The target is vertebrate calmodulin, a calcium-sensing protein, and the binder is an antibody Fv. Every structure here is a model, and whether binding rises or falls is calculated, with no experiment to confirm it.

Target sequence: QADQLTEEQIAEFKEAFSLFDKDGDGTITTKELGTVMRSLGQNPTEAELQDMINEVDADGNGTIDFPEFLTMMARKMKDTDSEEEIREAFRVFDKDGNGYISAAELRHVMTNLGEKLTDEEVDEMIREADIDGDGQVNYEEFVQMMTAK

Starting design: VH: QVQLPESGPRLVKPSETLSLTCSVSGESISGLLDMFTWIRQHPGKGLEWIGNIYVISYTQYSPSLKTRLTISIDTSKNQFYLRLNSATAADTAVYYCARSRPQLYSGALIFYFMDVWGQGTTVTVSS VL: DIVMTQSPLSLPVTPGEPASISCRSSQSVVKHKRYSVLDWYLQKPGQSPQLLIYLASNRASGVPDRFSGSGSGTYFTLKISRVEAEDVGVYYCMQDLHTPYTFGQGTKVEIK

The predicted pose of the binder on its target:
């Protein structure tokens, strides 16, 4: 929610949005969303931009008002925070700090994070993450797979 | 109960600034995405949207008025304001303020509708 | 600008009978492929407007269930199943999807 942003973040987002609200009508086009985000130091992919646009304008031909933009940004910031919490949980098992843990440790972390996944779902995710088949998983890639879906 | 009394001069001379205040009573202005709107009604006519302001001080203005129009908010006084420069007889109307709260739907999708209105104040622009 | 056209502009009614008001927009007022951003307001004699219906079909808090809204896209209808004397006034439809936000001309409902 927008109320999860700091006052400094809100002021920064307001300034960036207003630069593209050239007519002062309180909106930007959906085509401008990527440019506004890049002016804020974000680097969204085209797929991420399309997903964000689809949340407010499935046709992609419309506009985004400032409350919607703030809500989009607040949600994106929360997703980033969730990734870091998941990484911290995995780091407990990464004894040598090399970014890898065993598949058994990965399963243990998934259970302890309170995920409501079946054993079959976890097994498939582990198979996808254990590319080499050596029993070691790069959990940074796994975290990105989990949060990206 | 939330009320939105409008106030300001009832008579404005041509070329002067039309200035109105909407005072919010019965609750504090606190929601960052809450929105406040000015609407006017010319004599014998229907309703015309003038513009709105979100509590975070972001505005949307009617294109036909935007070069003369300023809407602002002061949360410490629980008030928001209308200033319309270079008034003419065509600005004679009853002016209403209204409040809308954000209704969050799927994703980042937000809708607003004016669920509380002031009682209106008549402003006449005449020599 | 989106032009909102109401019909009829004057609607004399007999208490206890149904009433229907139509509203047509010059462009689609649909957002996210499913929400028609079309509201209905009632301005009773001597009063400020009050919200009746939002997003085409949802009754605002405190609005009697004899009021219903329907329609999507560009054509909308407000129905009163049994008109009461307190329902007299001017009814306005409004779109608030594209600036400038615009109202219909109003439909004056009065007892005949």
């Amino acid at each position: 929610q927008a109320d999860q942003l700091t006052e400094e973040q809100i002021a920064e987002f307001k300034e960036a949005f207003s630069l593209f609200d050239k007519d002062g009508d309180g909106t930007i086009t959906t085509k401008e969303l990527g440019t506004v985000m890049r002016s804020l130091g974000q680097n969204p992919t085209e797929a991420e931009l399309q997903d964000m646009i689809n949340e407010v304008d499935a046709d992609g031909n419309g506009t985004i008002d400032f409350p919607e933009f703030l809500t989009m940004m607040a949600r994106k910031m929360k997703d980033t925070d969730s990734e870091e919490e998941i990484r911290e949980a995995f780091r407990v098992f990464d004894k040598d700090g090399n970014g890898y843990i065993s598949a058994a440790e990965l399963r243990h972390v998934m259970t302890n994070l309170g995920e409501k996944l079946t054993d079959e779902e976890v097994d498939e995710m582990i198979r996808e993450a254990d590319i080499d088949g050596d029993g070691q998983v790069n959990y940074e890639e796994f975290v990105q797979m989990m949060t990206a879906k | 109960q939330v009320q939105l009394p409008e106030s300001g001069p009832r008579l404005v001379k041509p070329s002067e600034t039309l200035s109105l205040t909407c005072s919010v009573s019965g609750e504090s202005i606190s929601g960052l995405l809450d929105m406040f709107t000015w609407i006017r009604q010319h004599p014998g006519k229907g309703l015309e949207w003038i513009g709105n302001i979100y509590v975070i001080s972001y505005t949307q203005y009617s294109p036909s008025l935007k070069t003369r129009l300023t809407i602002s908010i002061d949360t410490s006084k629980n008030q928001f304001y209308l200033r319309l420069n270079s008034a003419t007889a065509a600005d004679t109307a009853v002016y209403y303020c209204a409040r809308s709260r954000p209704q969050l739907y799927s994703g980042a999708l937000i809708f607003y509708f004016m669920d509380v209105w002031g009682q209106g104040t008549t402003v006449t622009v005449s020599s | 600008d989106i032009v909102m056209t109401q019909s009829p502009l004057s609607l004399p009614v007999t208490p206890g009978e149904p009433a229907s008001i139509s509203c047509r927009s010059s462009q689609s007022v649909v957002k996210h492929k499913r929400y028609s951003v079309l509201d209905w307001y009632l301005q009773k004699p001597g009063q400020s407007p009050q919200l009746l219906i939002y997003l085409a079909s949802n009754r605002a808090s405190g609005v009697p269930d004899r009021f219903s809204g329907s329609g999507s896209g560009t054509y909308f209808t407000l129905k009163i199943s049994r008109v009461e004397a307190e329902d007299v006034g001017v009814y306005y439809c409004m779109q608030d999807l594209h600036t400038p936000y615009t109202f219909g001309q109003g439909t004056k409902v009065e007892i005949k």

Numbering runs sequentially along each chain. Binder residues are marked VH or VL; unmarked residues belong to calmodulin.

The Fv starts on a group of helices and neighbouring acidic loops. From CDR-H2, VH Ile56 and VH Tyr58 rest against Phe66. CDR-H3 covers Val56, Pro67, Glu68, Thr71 and Met72, while CDR-H1 reaches Ala2 and Asp3. From CDR-L1, VL Lys31 forms a salt bridge with Glu68 and VL Lys33 lies against Asp59.

What happens on changing VL Lys31 to Asn and VL Lys33 to Tyr?

Result: Computed binding goes down sharply. The model cannot place this candidate reliably, so its contacts are unknown. Both substitutions remove positive charge facing acidic residues, and Asn cannot keep the salt bridge to Glu68, which may explain the loss.

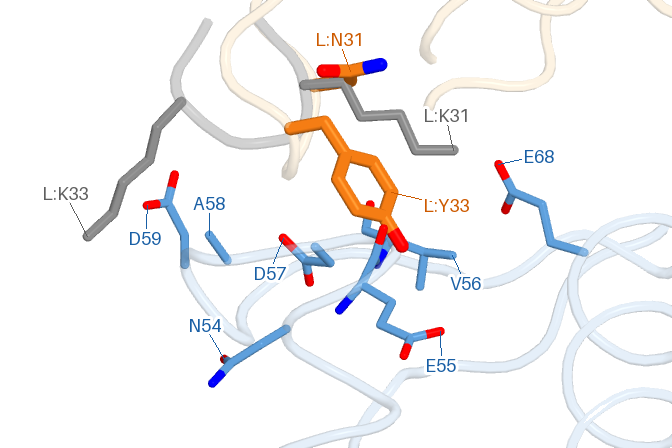
VL Lys31 to Asn and VL Lys33 to Tyr, overlaid on the earlier pose near Asp59 and Glu68, with old side chains gray, new ones orange and target residues blue. Throughout, dashed lines are the polar contacts of just the one model drawn; some don't hold up in repeat predictions, and the text doesn't count them.

How does the starting design respond to VH Leu109 to Asn, VH Ile110 to Arg and VL Thr99 to Asn?

Result: It falls far behind in the prediction, and no dependable pose emerges. VH Leu109 covered Val56, VH Ile110 lay on Pro67 and Glu68, and VL Thr99 only grazed Asp25. Polar replacements probably suit the hydrophobic Val56 and Pro67 poorly.

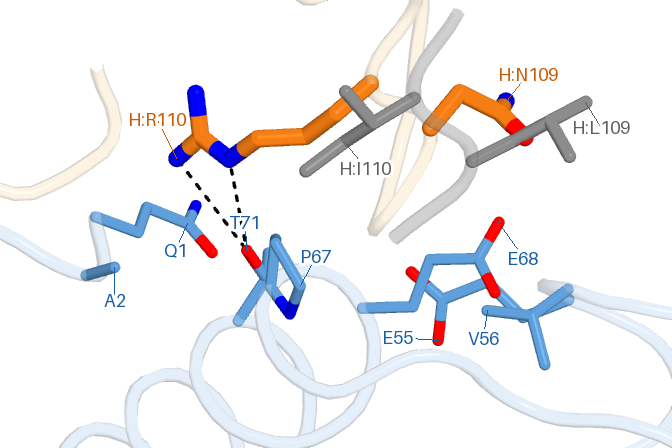
VH Leu109 to Asn and VH Ile110 to Arg, with Val56, Pro67 and Glu68.

What about VH Ser106 to Arg with VH Tyr112 to Glu, both in CDR-H3?

Result: This candidate is much less likely to bind, by the model, and its placement is uncertain. The serine hardly met Glu55, but the tyrosine rested on Pro67. Glutamate trades that ring for negative charge beside an acidic target, a plausible cost.

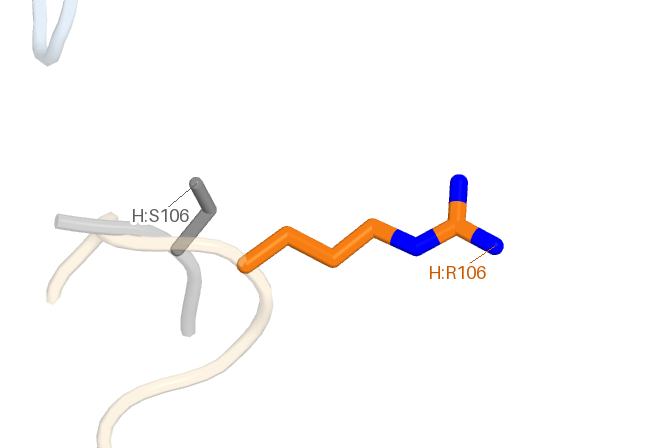
VH Ser106 to Arg, with no target residue near enough to be drawn.

Where do VH Ala108 to Gly and VL His32 to Arg lead?

Result: The modelled interface deteriorates badly, leaving no trustworthy pose. The alanine sat against Thr71 and Met72, while the histidine brushed the stretch from Asn54 to Ala58. Glycine removes a methyl group and may loosen CDR-H3, though arginine's bulk could also matter.

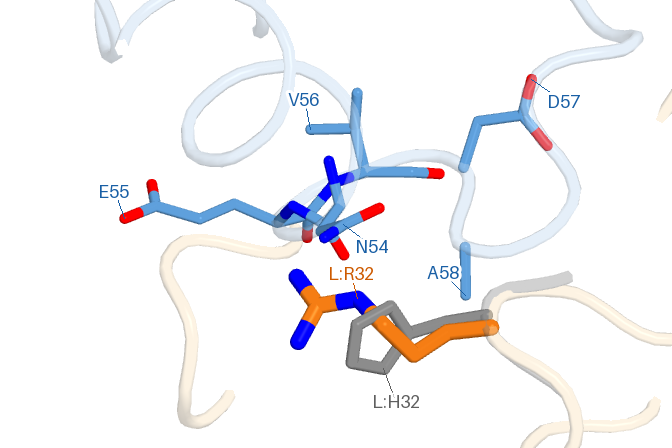
VL His32 to Arg, overlaid on the earlier pose beside Asn54 through Ala58.

And if the substitutions are VH Tyr58 to Phe and VL His32 to Val?

Result: The prediction is about level, and the starting design stays. Phenylalanine keeps the packing on Lys14, Phe17 and Phe66 and adds Gly26, but lacks the hydroxyl that bonded to Asp21. The valine settles against Val56. Elsewhere, VH Ala108 gains a backbone hydrogen bond to Glu55 and VH Ile56 loses one to Lys14. The ring seems to matter more than its hydroxyl.

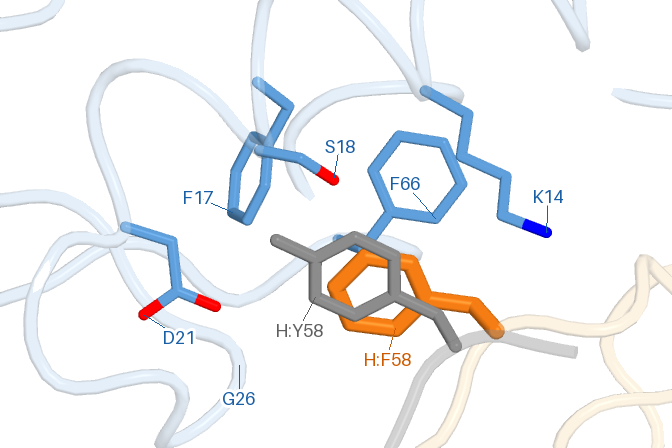
VH Tyr58 to Phe among Lys14, Phe17, Asp21 and Phe66.

What follows from VH Leu33 to His, VH Ile110 to Thr and VL Lys33 to Ile?

Result: The candidate is inferior by the score and has no reliable pose. VH Leu33 and VH Ile110 both leaned on Pro67 and become more polar, while the residue facing Asp59 becomes nonpolar. Any of these could be a mismatch.

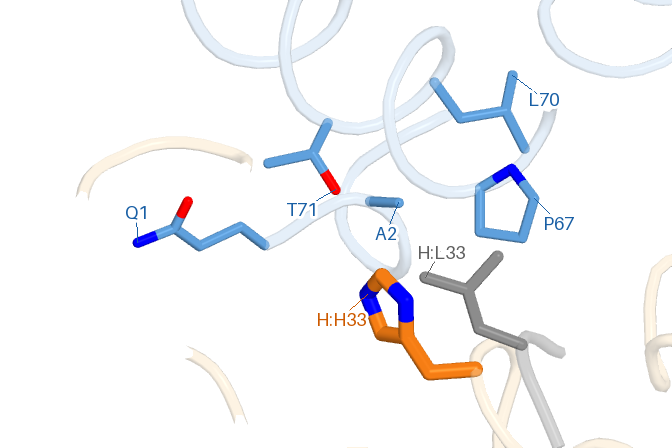
VH Leu33 to His near Ala2 and Pro67.

How do VH Gln60 to Arg, VH Leu109 to Ile and VL Lys33 to His fare?

Result: They come out ahead in the prediction, and all are carried into the best design so far. VL His33 keeps the contact with Asp59, reaches Asn61 and hydrogen-bonds to Asp57, while its neighbour VL His32 gains a bond to Glu68. VH Ile109 still covers Val56. VH Arg60 gives up glutamine's bond to the Asp25 backbone and only skims that loop. The richer CDR-L1 bonding is a likely contributor, though no substitution is tested alone.

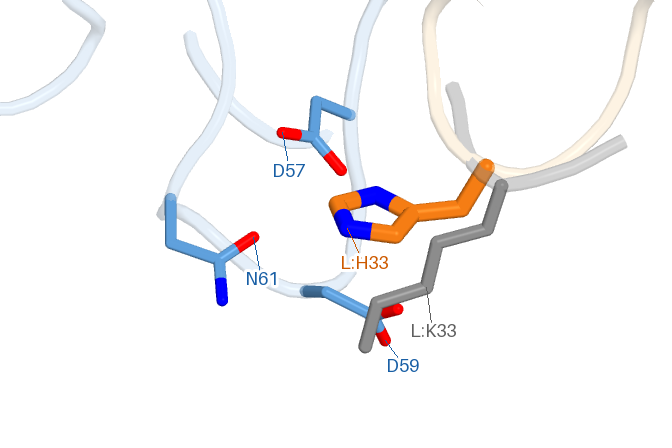
VL Lys33 to His beside Asp57, Asp59 and Asn61, with the old binder overlaid on the new pose.

Building on that design, what do VH Ile56 to Trp and VH Ala108 to Tyr do?

Result: Computed binding goes down. Both rings find packing: tryptophan on Ile10, Lys14 and Phe66, tyrosine on Met52, Glu55, Thr71, Met72 and Arg75. Yet the backbone hydrogen bonds these positions made to Lys14 and Glu55 disappear, VH Leu33 leaves Pro67, and VH Leu32 shifts off Asp3. The bulk appears to displace a closer fit.

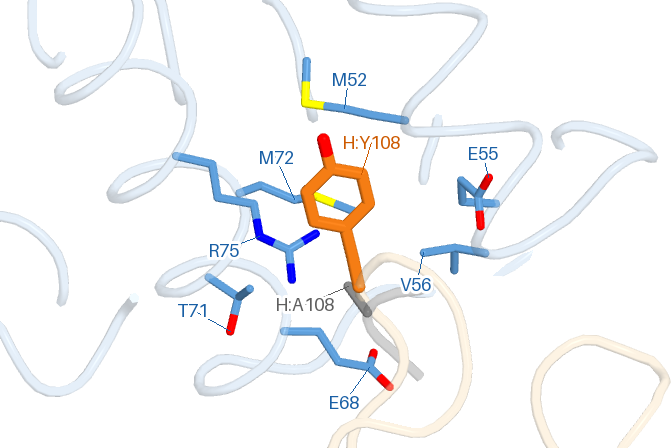
VH Ala108 to Tyr among Met52, Glu55, Thr71, Met72 and Arg75.

What is the effect of VH Ala108 to Gly with VH Ile109 to Val?

Result: By the model, binding becomes far less likely, and the pose is unresolved. Alanine touched Thr71 and bonded backbone to backbone with Glu55; isoleucine covered Val56. Trimming both may leave the loop too flexible and this patch underfilled.

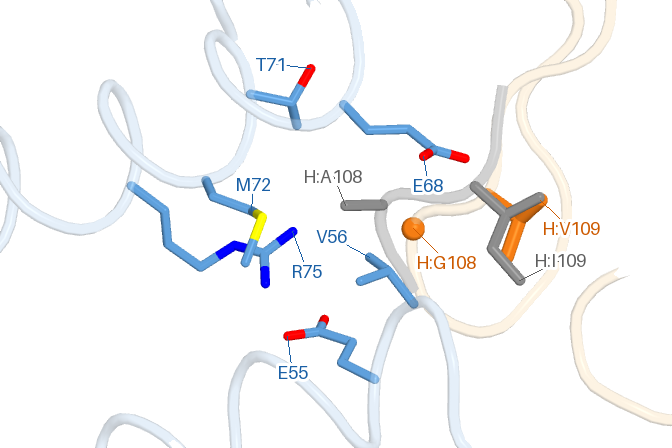
VH Ala108 to Gly and VH Ile109 to Val near Glu55, Val56 and Thr71.

Suppose the substitutions are VH Arg60 to Gln, VH Ser106 to Arg and VH Ala108 to Gly?

Result: The candidate is greatly inferior by the score and cannot be placed with confidence. VH Arg60 and VH Ser106 had only glancing contacts, so losing the alanine is a natural suspect. Every candidate with VH Gly108 has done badly, but so have both with VH Arg106.

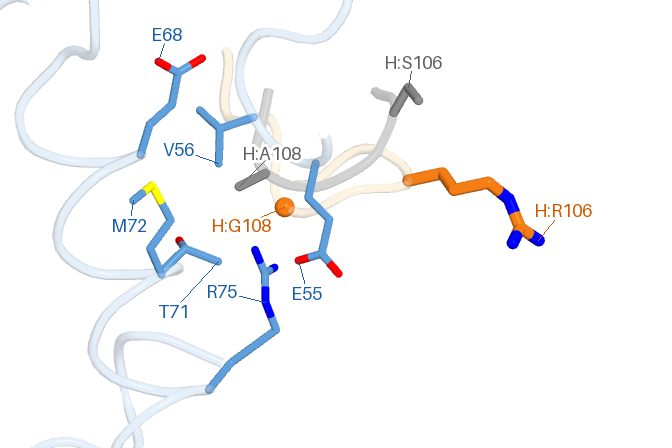
VH Ala108 to Gly and VH Ser106 to Arg, with Glu55, Thr71 and Met72.

How does the best design so far take VH Tyr58 to Ile and VH Ile110 to Lys?

Result: Predicted binding drops steeply, with no settled pose. The ring against Phe17 and Phe66 is removed, and a charge replaces the isoleucine on Pro67 and Glu68. Despite the acid nearby, VH position 110 seems to favor a hydrophobic side chain.

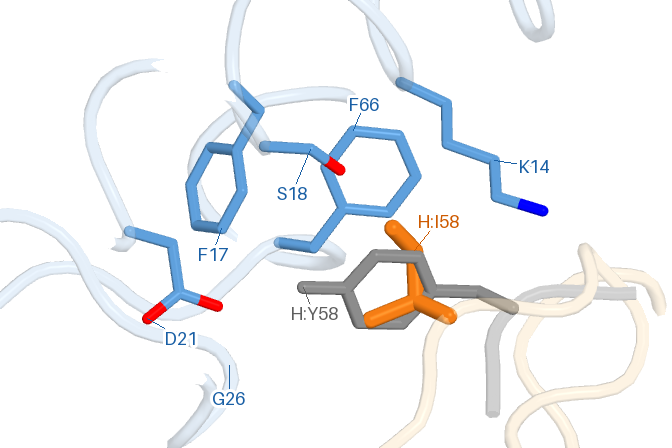
VH Tyr58 to Ile near Lys14, Phe17 and Phe66.

What comes of VH Tyr58 to Phe, VL His98 to Arg and VL Thr99 to Tyr?

Result: The modelled interface deteriorates. VL Thr99 had hydrogen-bonded to Asp25 through backbone and side chain, whereas tyrosine merely leans on it. VL Arg98 finds no lasting partner, and VH Phe58 loses Asp21 and Phe17. Since that phenylalanine was tolerated earlier, the CDR-L3 substitutions are the likelier cause.

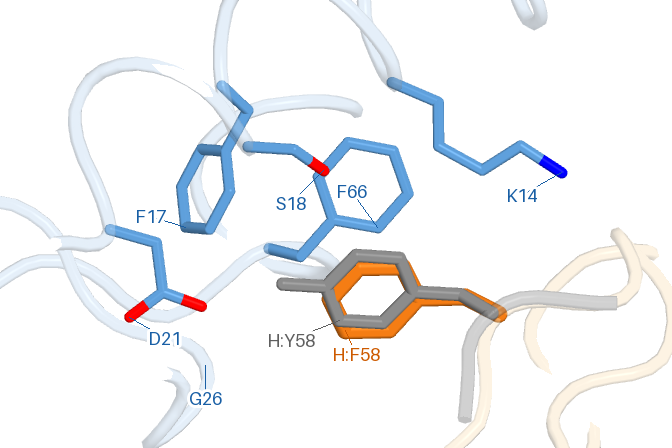
VH Tyr58 to Phe beside Lys14, Gly26 and Phe66.

What happens with VH Leu32 to Val and VH Ser106 to Gly?

Result: Computed binding goes up, and both are kept. The valine retains Asp3, adds Ala2 and forms a backbone hydrogen bond to Asp3, perhaps because a shorter side chain lets CDR-H1 approach. Glycine, like serine, scarcely touches Glu55. The gain comes even though VH Tyr58 loses its bond to Asp21.

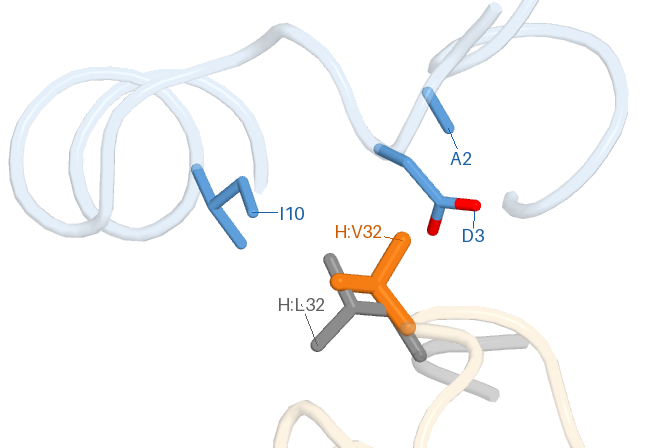
VH Leu32 to Val with Ala2, Asp3 and Ile10.

From there, how do VH Met35 to Arg, VH Ser57 to Asn and VH Leu104 to His compare?

Result: The candidate is superior by the score and becomes the best design so far. VH Asn57 makes a backbone hydrogen bond to Lys14, which serine had been only grazing. Neither VH Arg35 nor VH His104 holds a steady target contact. Elsewhere, VH Arg60 bonds to the Gly24 backbone and VH Ala108 regains Met72, while VH Gly107 loses its bond to Arg75. These scattered shifts only partly explain the gain.

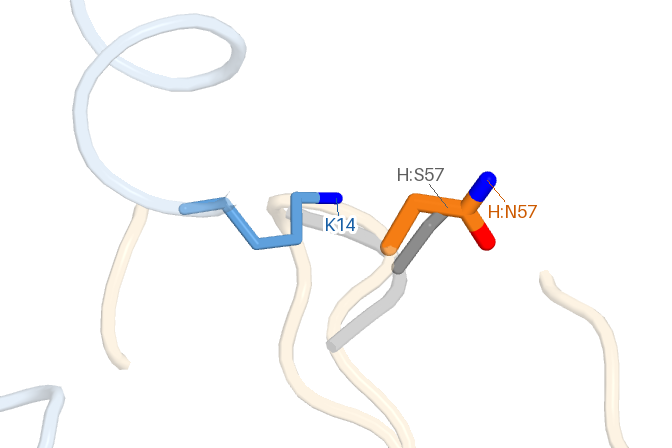
VH Ser57 to Asn next to Lys14.

What do VH Val32 to His, VH Tyr58 to Lys and VL Lys31 to Gln bring?

Result: The candidate lands far behind in the prediction, without a credible pose. It replaces the compact valine at Ala2 and Asp3, puts a positive charge where a ring met Lys14 and Phe66, and removes the lysine that bridged to Asp65 and Glu68. Each could contribute.

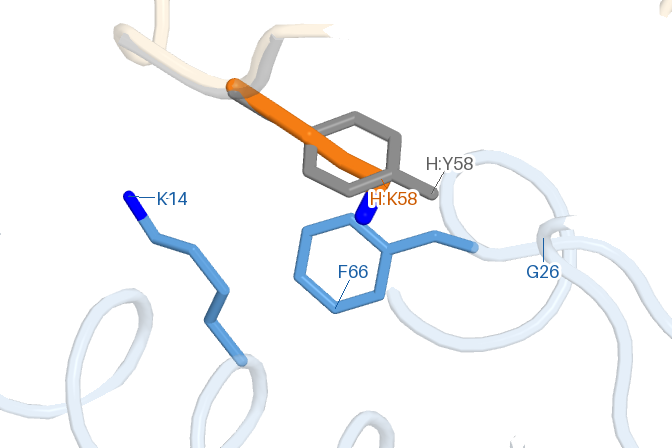
VH Tyr58 to Lys, overlaid on the earlier pose near Lys14, Gly26 and Phe66.

How about VH Gly107 to Asn, VL His32 to Leu and VL His33 to Tyr?

Result: The model rates binding much less likely and finds no firm placement. The glycine lay lightly by Glu55, Thr71 and Arg75; the histidines bonded to Glu68 and Asp57. Losing those bonds may hurt, although valine was tolerated at VL position 32 in the starting design.

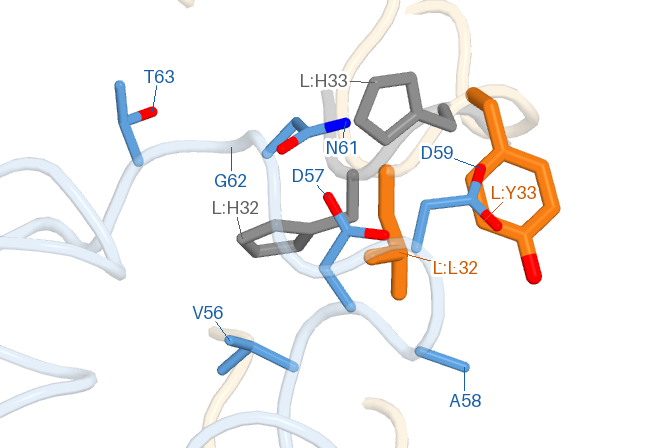
VL His32 to Leu and VL His33 to Tyr, overlaid on the earlier pose near Val56, Asp57, Asp59 and Asn61.

What is the outcome of VH Tyr58 to Asp with VL His33 to Tyr?

Result: Computed binding goes down heavily. The aspartate forms a salt bridge with Lys14 but abandons Phe66. VL Tyr33 touches Asp57 without a hydrogen bond and loses Asp59 and Asn61, while VH Arg60 lets go of Gly24 and Asp25. The new ion pair apparently cannot repay these losses.

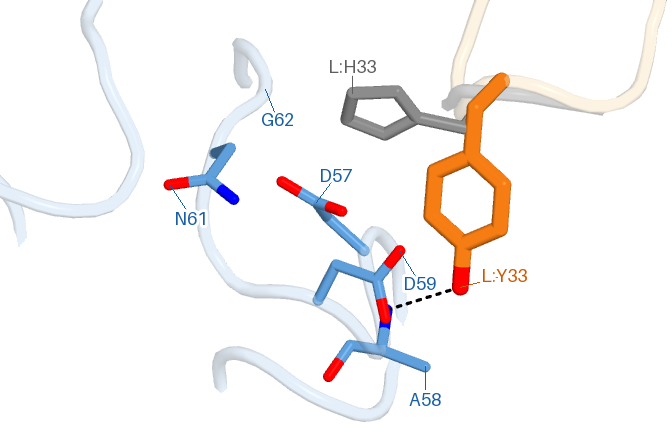
VL His33 to Tyr beside Asp57, Asp59 and Asn61.

The best design overall carries VH Val32, VH Arg35, VH Asn57, VH Arg60, VH His104, VH Gly106, VH Ile109 and VL His33. It is far ahead of the start in the prediction, with a moderately confident modelled interface.

Final design: VH: QVQLPESGPRLVKPSETLSLTCSVSGESISGVLDRFTWIRQHPGKGLEWIGNIYVINYTRYSPSLKTRLTISIDTSKNQFYLRLNSATAADTAVYYCARSRPQHYGGAIIFYFMDVWGQGTTVTVSS VL: DIVMTQSPLSLPVTPGEPASISCRSSQSVVKHHRYSVLDWYLQKPGQSPQLLIYLASNRASGVPDRFSGSGSGTYFTLKISRVEAEDVGVYYCMQDLHTPYTFGQGTKVEIK

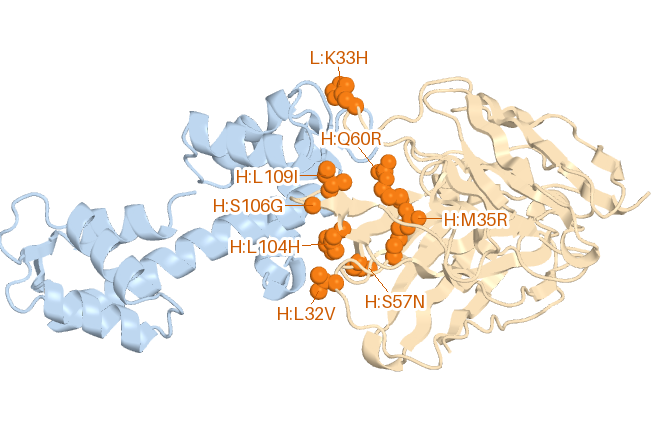
The final complex, with calmodulin pale blue, the binder pale orange and side chains that differ from the start as orange spheres.

The predictions favor a hydrophobic core of modest bulk: VH Ile56 and an aromatic ring at VH position 58 on Phe66, VH Ala108 at Thr71 and Met72, VH Ile109 on Val56, and VH Leu33, VH Tyr54, VH Ile110 and VH Tyr112 around Pro67. Backbone hydrogen bonds support it, from compact VH Val32 to Asp3, from CDR-H2 to Lys14 and from VH Ala108 to Glu55.

Around that core, they favor positive or hydrogen-bonding side chains: VL Lys31 at Asp65 and Glu68, VL His33 at Asp57, and VH Arg60 and VL Thr99 at the Asp25 loop.

They disfavor polar or charged replacements in the core, glycine at VH position 108, large rings at VH positions 56 and 108 together, and tyrosine at VL positions 33 or 99. Because the substitutions always came in groups, these preferences are inferred from patterns across candidates.